The target is a DUF2325 domain-containing protein from Myxococcota.

Target sequence: MRVGIVGGLDRSEQSYQRAVRAMGHELEHHTGYMRGHASLELERLVDRSDLVVIVTEVNSHGAVQTTRRLLRERSRPAVLVRKLGLSRLVALVEDHASALAAAPGR

Starting nanobody, numbered sequentially along its chain: QVQLQESGGGLVQPGGSLRLSCAASGFTLSSYNMSWVRQAPEKGLEWVSTIVSLYGTKYYKDSVKGRFTVSRDNAKNTLYLQMNSLKPEDAAQYYCARIRPIARASGRGGFDLRGQGTQVTVSS

Structure prediction before any mutation:
Amino acid sequence: MRVGIVGGLDRSEQSYQRAVRAMGHELEHHTGYMRGHASLELERLVDRSDLVVIVTEVNSHGAVQTTRRLLRERSRPAVLVRKLGLSRLVALVEDHASALAAAPGR
Amino acid sequence: QVQLQESGGGLVQPGGSLRLSCAASGFTLSSYNMSWVRQAPEKGLEWVSTIVSLYGTKYYKDSVKGRFTVSRDNAKNTLYLQMNSLKPEDAAQYYCARIRPIARASGRGGFDLRGQGTQVTVSS
Repeated sequence: MRVGIVGGLDRSEQSYQRAVRAMGHELEHHTGYMRGHASLELERLVDRSDLVVIVTEVNSHGAVQTTRRLLRERSRPAVLVRKLGLSRLVALVEDHASALAAAPGR
Repeated sequence: QVQLQESGGGLVQPGGSLRLSCAASGFTLSSYNMSWVRQAPEKGLEWVSTIVSLYGTKYYKDSVKGRFTVSRDNAKNTLYLQMNSLKPEDAAQYYCARIRPIARASGRGGFDLRGQGTQVTVSS
């Protein structure tokens, strides 16, 4: 499973990646800073990810809205969390991995 | 006595709507990932929708996206499937199922509990 995170603190990325990789999954992080090619970057993140988590406490309004629109256009769920600590990230990844494994041939 | 009981099936015309219910007893529904699955006579068991326990994230089979909505009412310990714009290919026995937690099972995911099902018939 590939996890995309939009928002949150930049310095959290390494701890997120370490935790998710330890579970046998992959993580991609976008800070939510909107400049230049940000919409294309968010689109690629959404398309590459099985789970997209939007962190709202540290993010930009534009990134939250753009990511939600991209997911809505693809009929995919958005997971919004105010804060994303490591324990919540682990719980999210475990629950979604369990759910996706039970749904073969999606 | 842990069980799931589906209801709300019936006969509907193409384009019609039905709401299926799944009452859980003996366990807390919101503590588990829950799925709707279906089986037509000439086909095996087909996954339809899942609602994830932690935050209620919803997944759908591509062919039902935009037409079906899974939900739960934690106070009633009940899972629902709202089915709109029904098509003949949606006709099946519908089951709700509880997903085995991966951390506990030490293996792959799967279902560890399923109800008796409720029949959905779409007449032409």

All structures and binding outcomes described here are computed predictions, not measurements.

Q: Is the arginine 100 to leucine mutant of the binder predicted to grip the target more tightly than the starting design?

A: No, predicted binding is essentially unchanged. Binder position 100 lies in CDR3, the third binding loop, and only grazes the target's Ser98 with either side chain, which may be why losing the charge matters so little. The binder's framework residue Lys65 gains a hydrogen bond to the backbone of target Ser75, without evident benefit. The starting design remains the parent, the best design so far and the base for the next mutation.

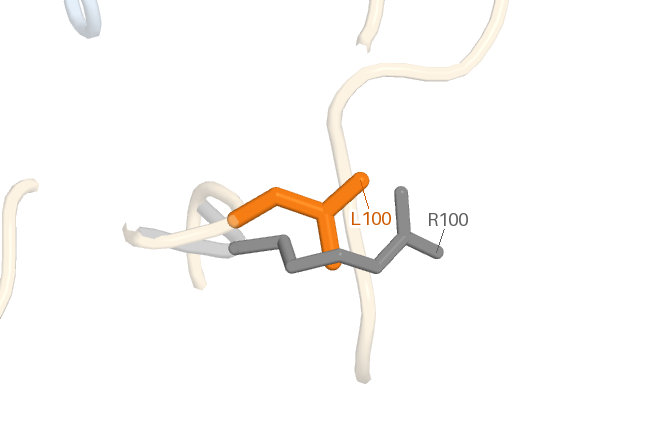
Arginine 100 to leucine, with the old side chain gray and the new one orange; target residues, otherwise blue, are too distant to be drawn. Each close-up shows one of several predicted models, with close polar atoms joined by dashes; only those that persist from model to model count as bonds in the text.

Q: What is the net effect on binding of changing the parent's valine 52 to leucine?

A: A net loss in predicted binding. In CDR2, Val52 rests against Asp95 and His96 on a target helix. Leucine is also hydrophobic but a carbon larger, and may be harder to accommodate in this parent. The mutant cannot be placed reliably on the target, so that remains a guess. Valine stays.

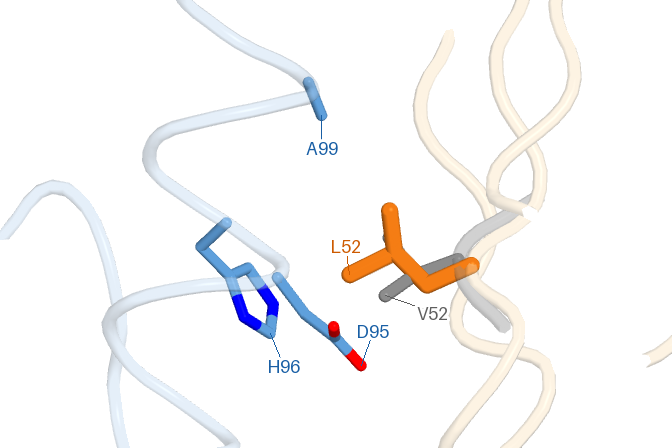
Valine 52 to leucine, shown with target Asp95, His96 and Ala99.

Q: Does tyrosine 55 to aspartate make this nanobody a better binder?

A: No, it is predicted to be a worse one. Tyr55 in CDR2 lies against the target's Leu92, and a short, charged aspartate is probably a poor partner for that greasy side chain. The mutant's modelled placement is too uncertain to show new contacts, and the parent is kept.

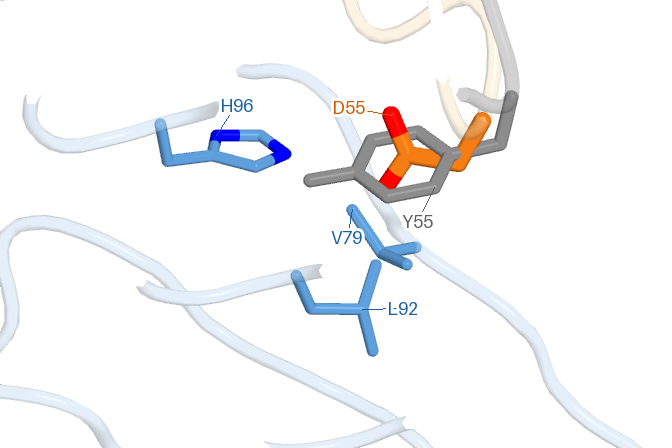
Tyrosine 55 to aspartate, overlaid on the parent's pose, with target Val79, Leu92 and His96.

Q: Does tyrosine 59 to threonine improve binding, or is it a liability?

A: It's a severe liability in the predictions. The binder's Tyr59, also in CDR2, contacts target Pro77, His96 and Leu100 and hydrogen-bonds to His96, bridging a loop and a helix. Threonine keeps a hydroxyl but probably lacks the reach and the broad ring to do the same. No dependable binding pose emerges, and tyrosine stays.

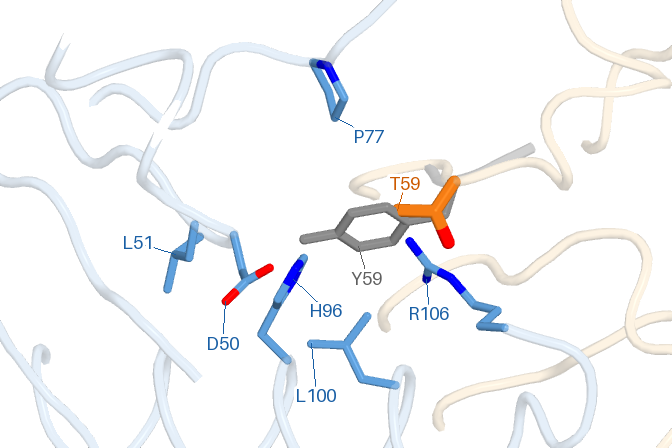
Tyrosine 59 to threonine, with nearby target residues including Pro77, His96 and Leu100.

Q: Would you call the binder's alanine 103 to lysine mutant a gain or a loss for binding?

A: Seemingly a gain, going by the prediction. In CDR3, alanine makes no consistent contact, while the longer lysine just reaches the target's Met23 and Glu94. Attraction between the positive lysine and negative glutamate may help, although the contact is faint. Binder Lys65 also bonds to the backbone of target Ser75, but the same bond brings no evident benefit in the Leu100 mutant. The Lys103 design becomes the parent.

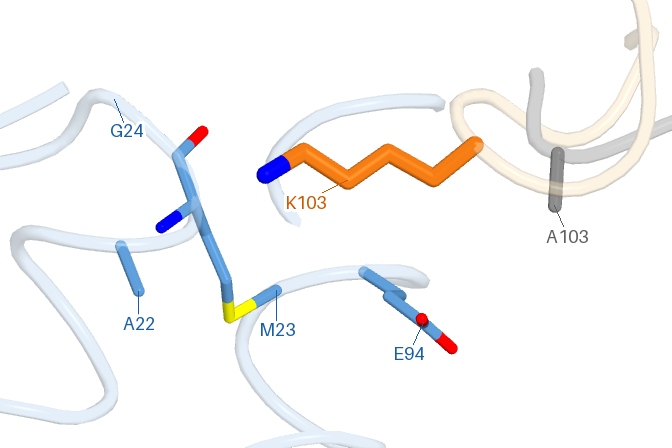
Alanine 103 to lysine, shown with target Ala22, Met23, Gly24 and Glu94.

Q: With Lys103 in place, does the tyrosine 55 to aspartate mutant bind more tightly than the parent?

A: No; predicted binding is far weaker. In this parent, Tyr55 sits against both Val81 and Leu92 of the target and hydrogen-bonds to its Arg88. Aspartate could in principle pair with that arginine, but the mutant yields no trustworthy pose. The tyrosine now has more contacts to lose, which may explain the steeper fall, and it is retained.

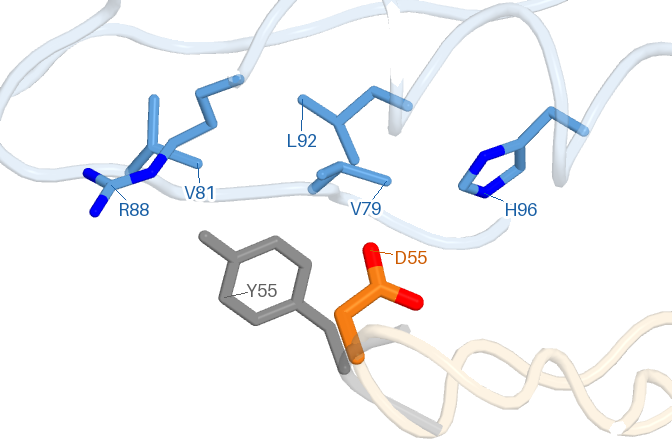
Tyrosine 55 to aspartate, overlaid on the parent's pose, with target residues including Val81, Arg88 and Leu92.

Q: What happens to binding overall when the parent's tyrosine 59 is changed to aspartate?

A: A large predicted loss. The mutation removes the ring that meets target Pro77, His96 and Leu100, along with the hydroxyl, and leaves the binder's placement uncertain. Since neutral threonine also fares badly here, the missing tyrosine is a likelier cause than the added charge alone. The parent is unchanged.

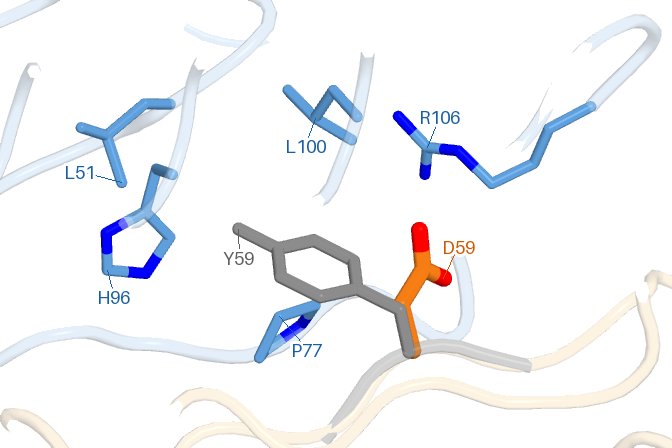
Tyrosine 59 to aspartate, overlaid on the parent's pose, with target residues including Pro77, His96 and Leu100.

Q: Does lysine 103 to glycine make the parent a better binder?

A: No, a worse one, as computed. Binder Lys103 brushes target Met23 and Glu94, whereas glycine keeps only a faint contact with Glu94. Across the interface, binder Tyr59 loses contact with target Leu100. Lysine outperforms both alanine and glycine, suggesting that its length or charge is useful, so it stays.

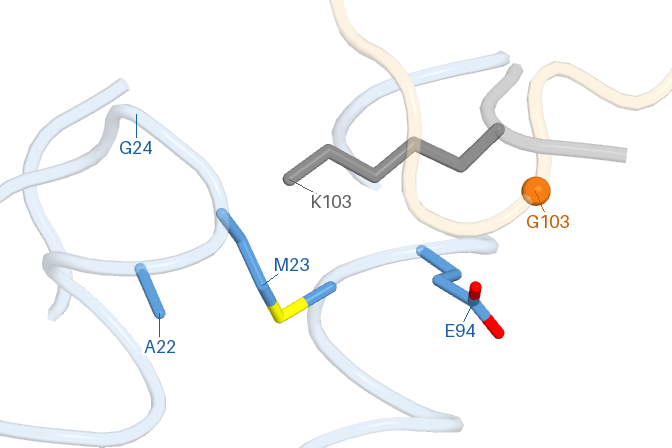
Lysine 103 to glycine, shown with target Ala22, Met23, Gly24 and Glu94.

Q: Is serine 53 to lysine an improvement or a liability?

A: It improves predicted binding. Ser53 in CDR2 hydrogen-bonds to the target's Asp95; lysine lies against that aspartate and forms a salt bridge with it, a pairing of opposite charges that plausibly drives the gain. CDR3 may contribute too, as Lys103 settles against target Glu94 and Arg104 hydrogen-bonds to the backbone of target Ala22. Binder Thr50 gives up its contact with target Ala99. The new parent carries both Lys53 and Lys103.

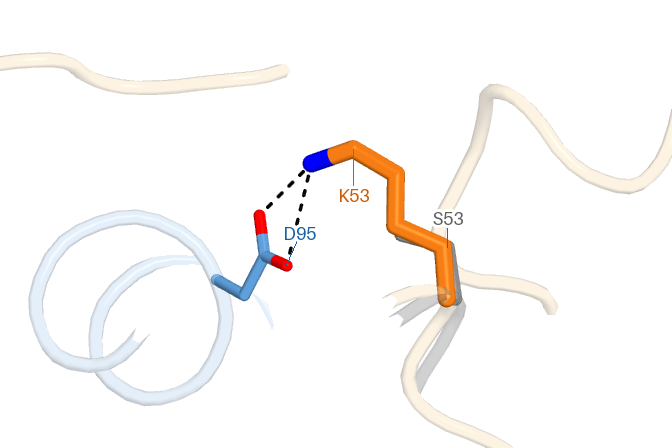
Serine 53 to lysine, shown with target Asp95.

Q: In your view, is alanine 105 to tyrosine a gain or a loss for binding?

A: Apparently a loss, as modelled. Ala105 in CDR3 makes a backbone-to-backbone hydrogen bond with target Met23 and nestles against the adjoining loop at Gly24 and His25. Tyrosine holds no lasting contact, suggesting that its ring is too bulky for such a close approach. Binder Thr50 regains target Ala99, but binder Lys65 loses its bond to Ser75 and Lys103 loosens from Glu94. Alanine is kept.

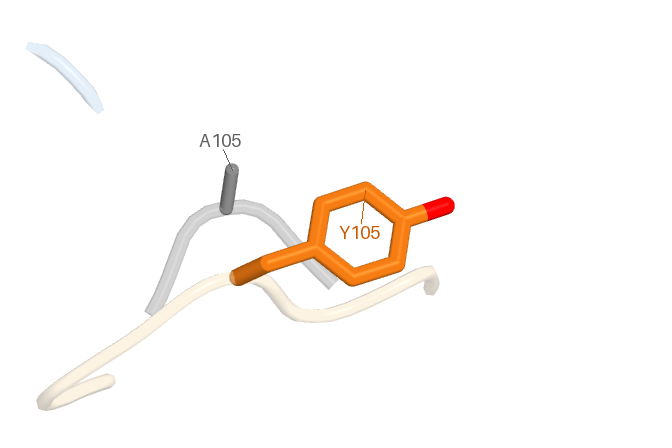
Alanine 105 to tyrosine, with the parent overlaid on the mutant's pose and no target residue near enough to draw.

Q: Does the glycine 110 to phenylalanine mutant hold the target more tightly than the parent does?

A: No; binding is expected to be weaker. Gly110 in CDR3 only skims target Ala102, while phenylalanine presses against both Ala101 and Ala102. However, binder Ile102 loses its contact and backbone hydrogen bond with target Ser98, and the hydrogen bond to target His96 passes from binder Tyr59 to Thr57. The added bulk seems to cost more elsewhere than it earns locally, and glycine stays.

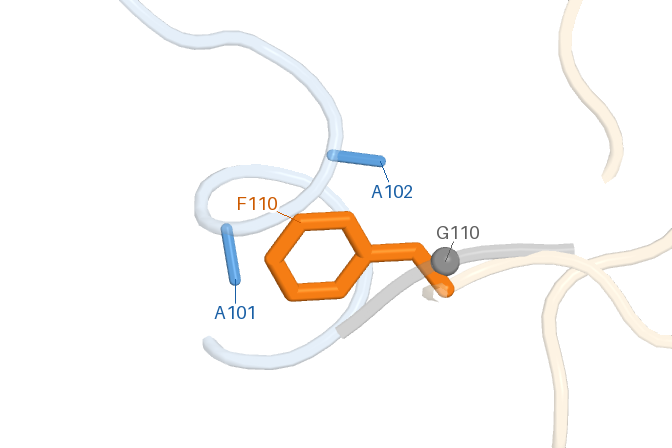
Glycine 110 to phenylalanine, shown with target Ala101 and Ala102.

Q: What is the net effect of valine 52 to leucine now that the parent carries Lys53 and Lys103?

A: No net effect on predicted binding. Leucine meets target Asp95 and His96 just as valine does. Binder Asn33 loses its hydrogen bond to the Asp95 backbone, and binder Lys103 and Ala105 ease away from target Glu94 and His25, with no clear penalty. The same mutation hurts the starting design, so tolerance for leucine appears to depend on the surrounding sequence. The parent keeps valine.

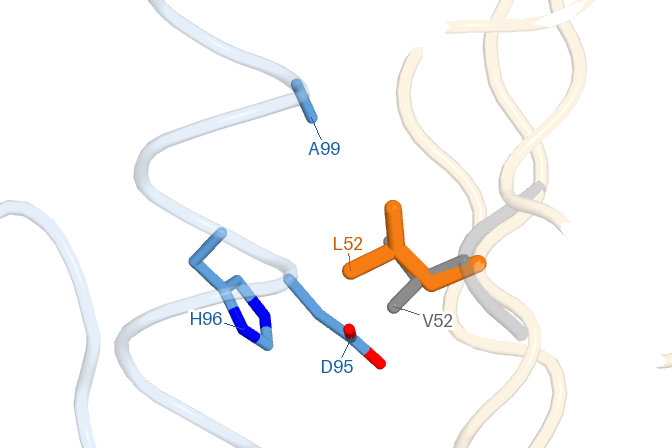
Valine 52 to leucine, shown beside target Asp95, His96 and Ala99.

Q: Does glycine 110 to leucine make for a better binder?

A: No, the prediction is for a worse one. Like phenylalanine, leucine turns a glancing contact into a close fit against target Ala101 and Ala102. Binder Trp47 and Thr50 also gain contacts, with target Ala102 and Ala99 respectively. Yet CDR3 loses the backbone hydrogen bonds from Ile102 to target Ser98 and from Ala105 to target Met23. Both replacements break the Ser98 bond, hinting that glycine's small size or flexibility lets the loop seat itself. The parent stands.

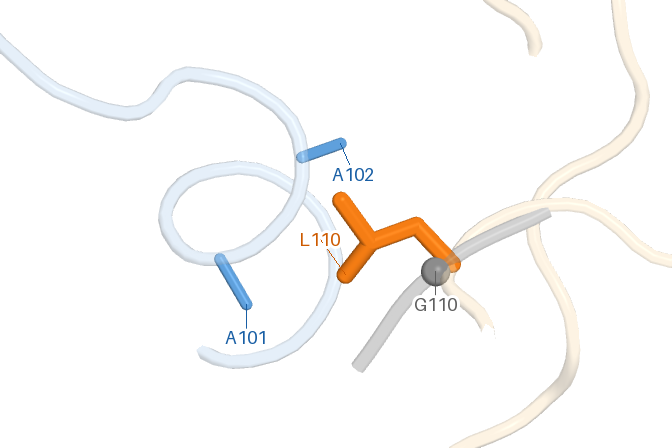
Glycine 110 to leucine, shown with target Ala101 and Ala102.

Q: Does arginine 104 to glycine help binding, or is it a liability?

A: It's a predicted liability. Arg104 in CDR3 hydrogen-bonds to the backbone of target Ala22, near the end of a helix, while glycine merely grazes Met23. Neighboring Ala105 loses its backbone bond to target Met23, and binder Lys65 and Lys103 slip from target Ser75 and Glu94. Arginine may anchor a stretch of loop that glycine leaves too mobile, and it is kept.

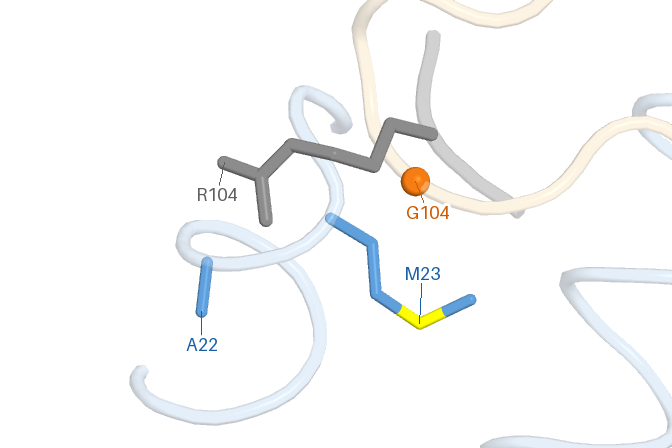
Arginine 104 to glycine, shown with target Ala22 and Met23.

Q: Would you judge isoleucine 102 to valine a gain or a loss?

A: Seemingly neither; the prediction is a wash. Ile102 in CDR3 contacts target Ala97 and Ser98 and hydrogen-bonds to Ser98 through its own backbone. Valine, a carbon smaller, gives up Ala97 but preserves both interactions with Ser98, so the Ala97 contact looks dispensable. Isoleucine remains in the parent.

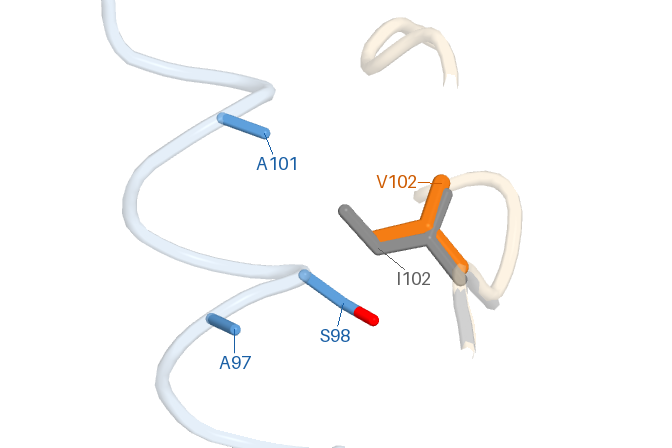
Isoleucine 102 to valine, shown with target Ala97, Ser98 and Ala101.

Q: Does the isoleucine 99 to valine mutant bind the target more tightly than the parent?

A: Yes, it is predicted to bind far more tightly. At this CDR3 position, both side chains rest against target Ser98 and Ala102, and the only contact change elsewhere is that binder Lys103 loosens from target Glu94. The smaller valine might fit the helix more comfortably, but the contacts do not explain so large a gain. Val99 is carried forward.

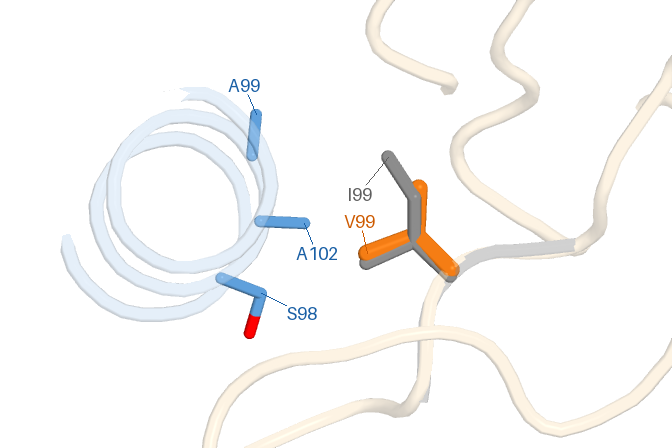
Isoleucine 99 to valine, shown with target Ser98, Ala99 and Ala102.

The best design overall combines serine 53 to lysine, isoleucine 99 to valine and alanine 103 to lysine. Its predicted binding is far better than that of the starting nanobody, and its interface is modelled with confidence.

Final sequence: QVQLQESGGGLVQPGGSLRLSCAASGFTLSSYNMSWVRQAPEKGLEWVSTIVKLYGTKYYKDSVKGRFTVSRDNAKNTLYLQMNSLKPEDAAQYYCARVRPIKRASGRGGFDLRGQGTQVTVSS

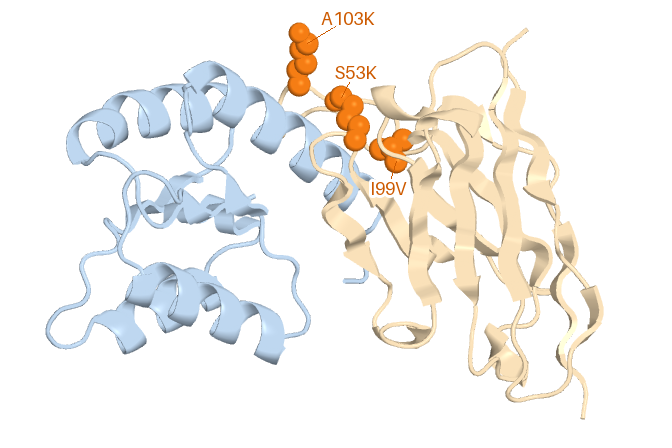
The whole final complex, with the target pale blue, the binder pale orange and the side chains that differ from the start as orange spheres.

The predictions favor a binder that lays CDR2 and CDR3 along the target helix running from Arg88 to Ala102. In CDR2, they favor tyrosine at both 55 and 59, where each supplies a ring for nonpolar contact and a hydrogen bond, to target Arg88 and His96 respectively. Lysine is preferred to serine at binder position 53, opposite the acidic Asp95. Beside it, hydrophobic Val52 and Leu54 lie on the helix, though Leu54 is untested.

In CDR3, the predictions favor compact side chains where the loop runs close to the target: valine at 99, alanine at 105 and glycine at 110. Isoleucine or valine serves at 102, both keeping the backbone bond to target Ser98. Long, positive side chains do best among those tried at 103 and 104, near target Glu94 and Ala22.

The changes to avoid, by these predictions, are trading either tyrosine for a short polar residue, putting glycine at binder position 103 or 104, and adding bulk at 105 or 110, where larger side chains come at the expense of the loop's backbone hydrogen bonds to the target.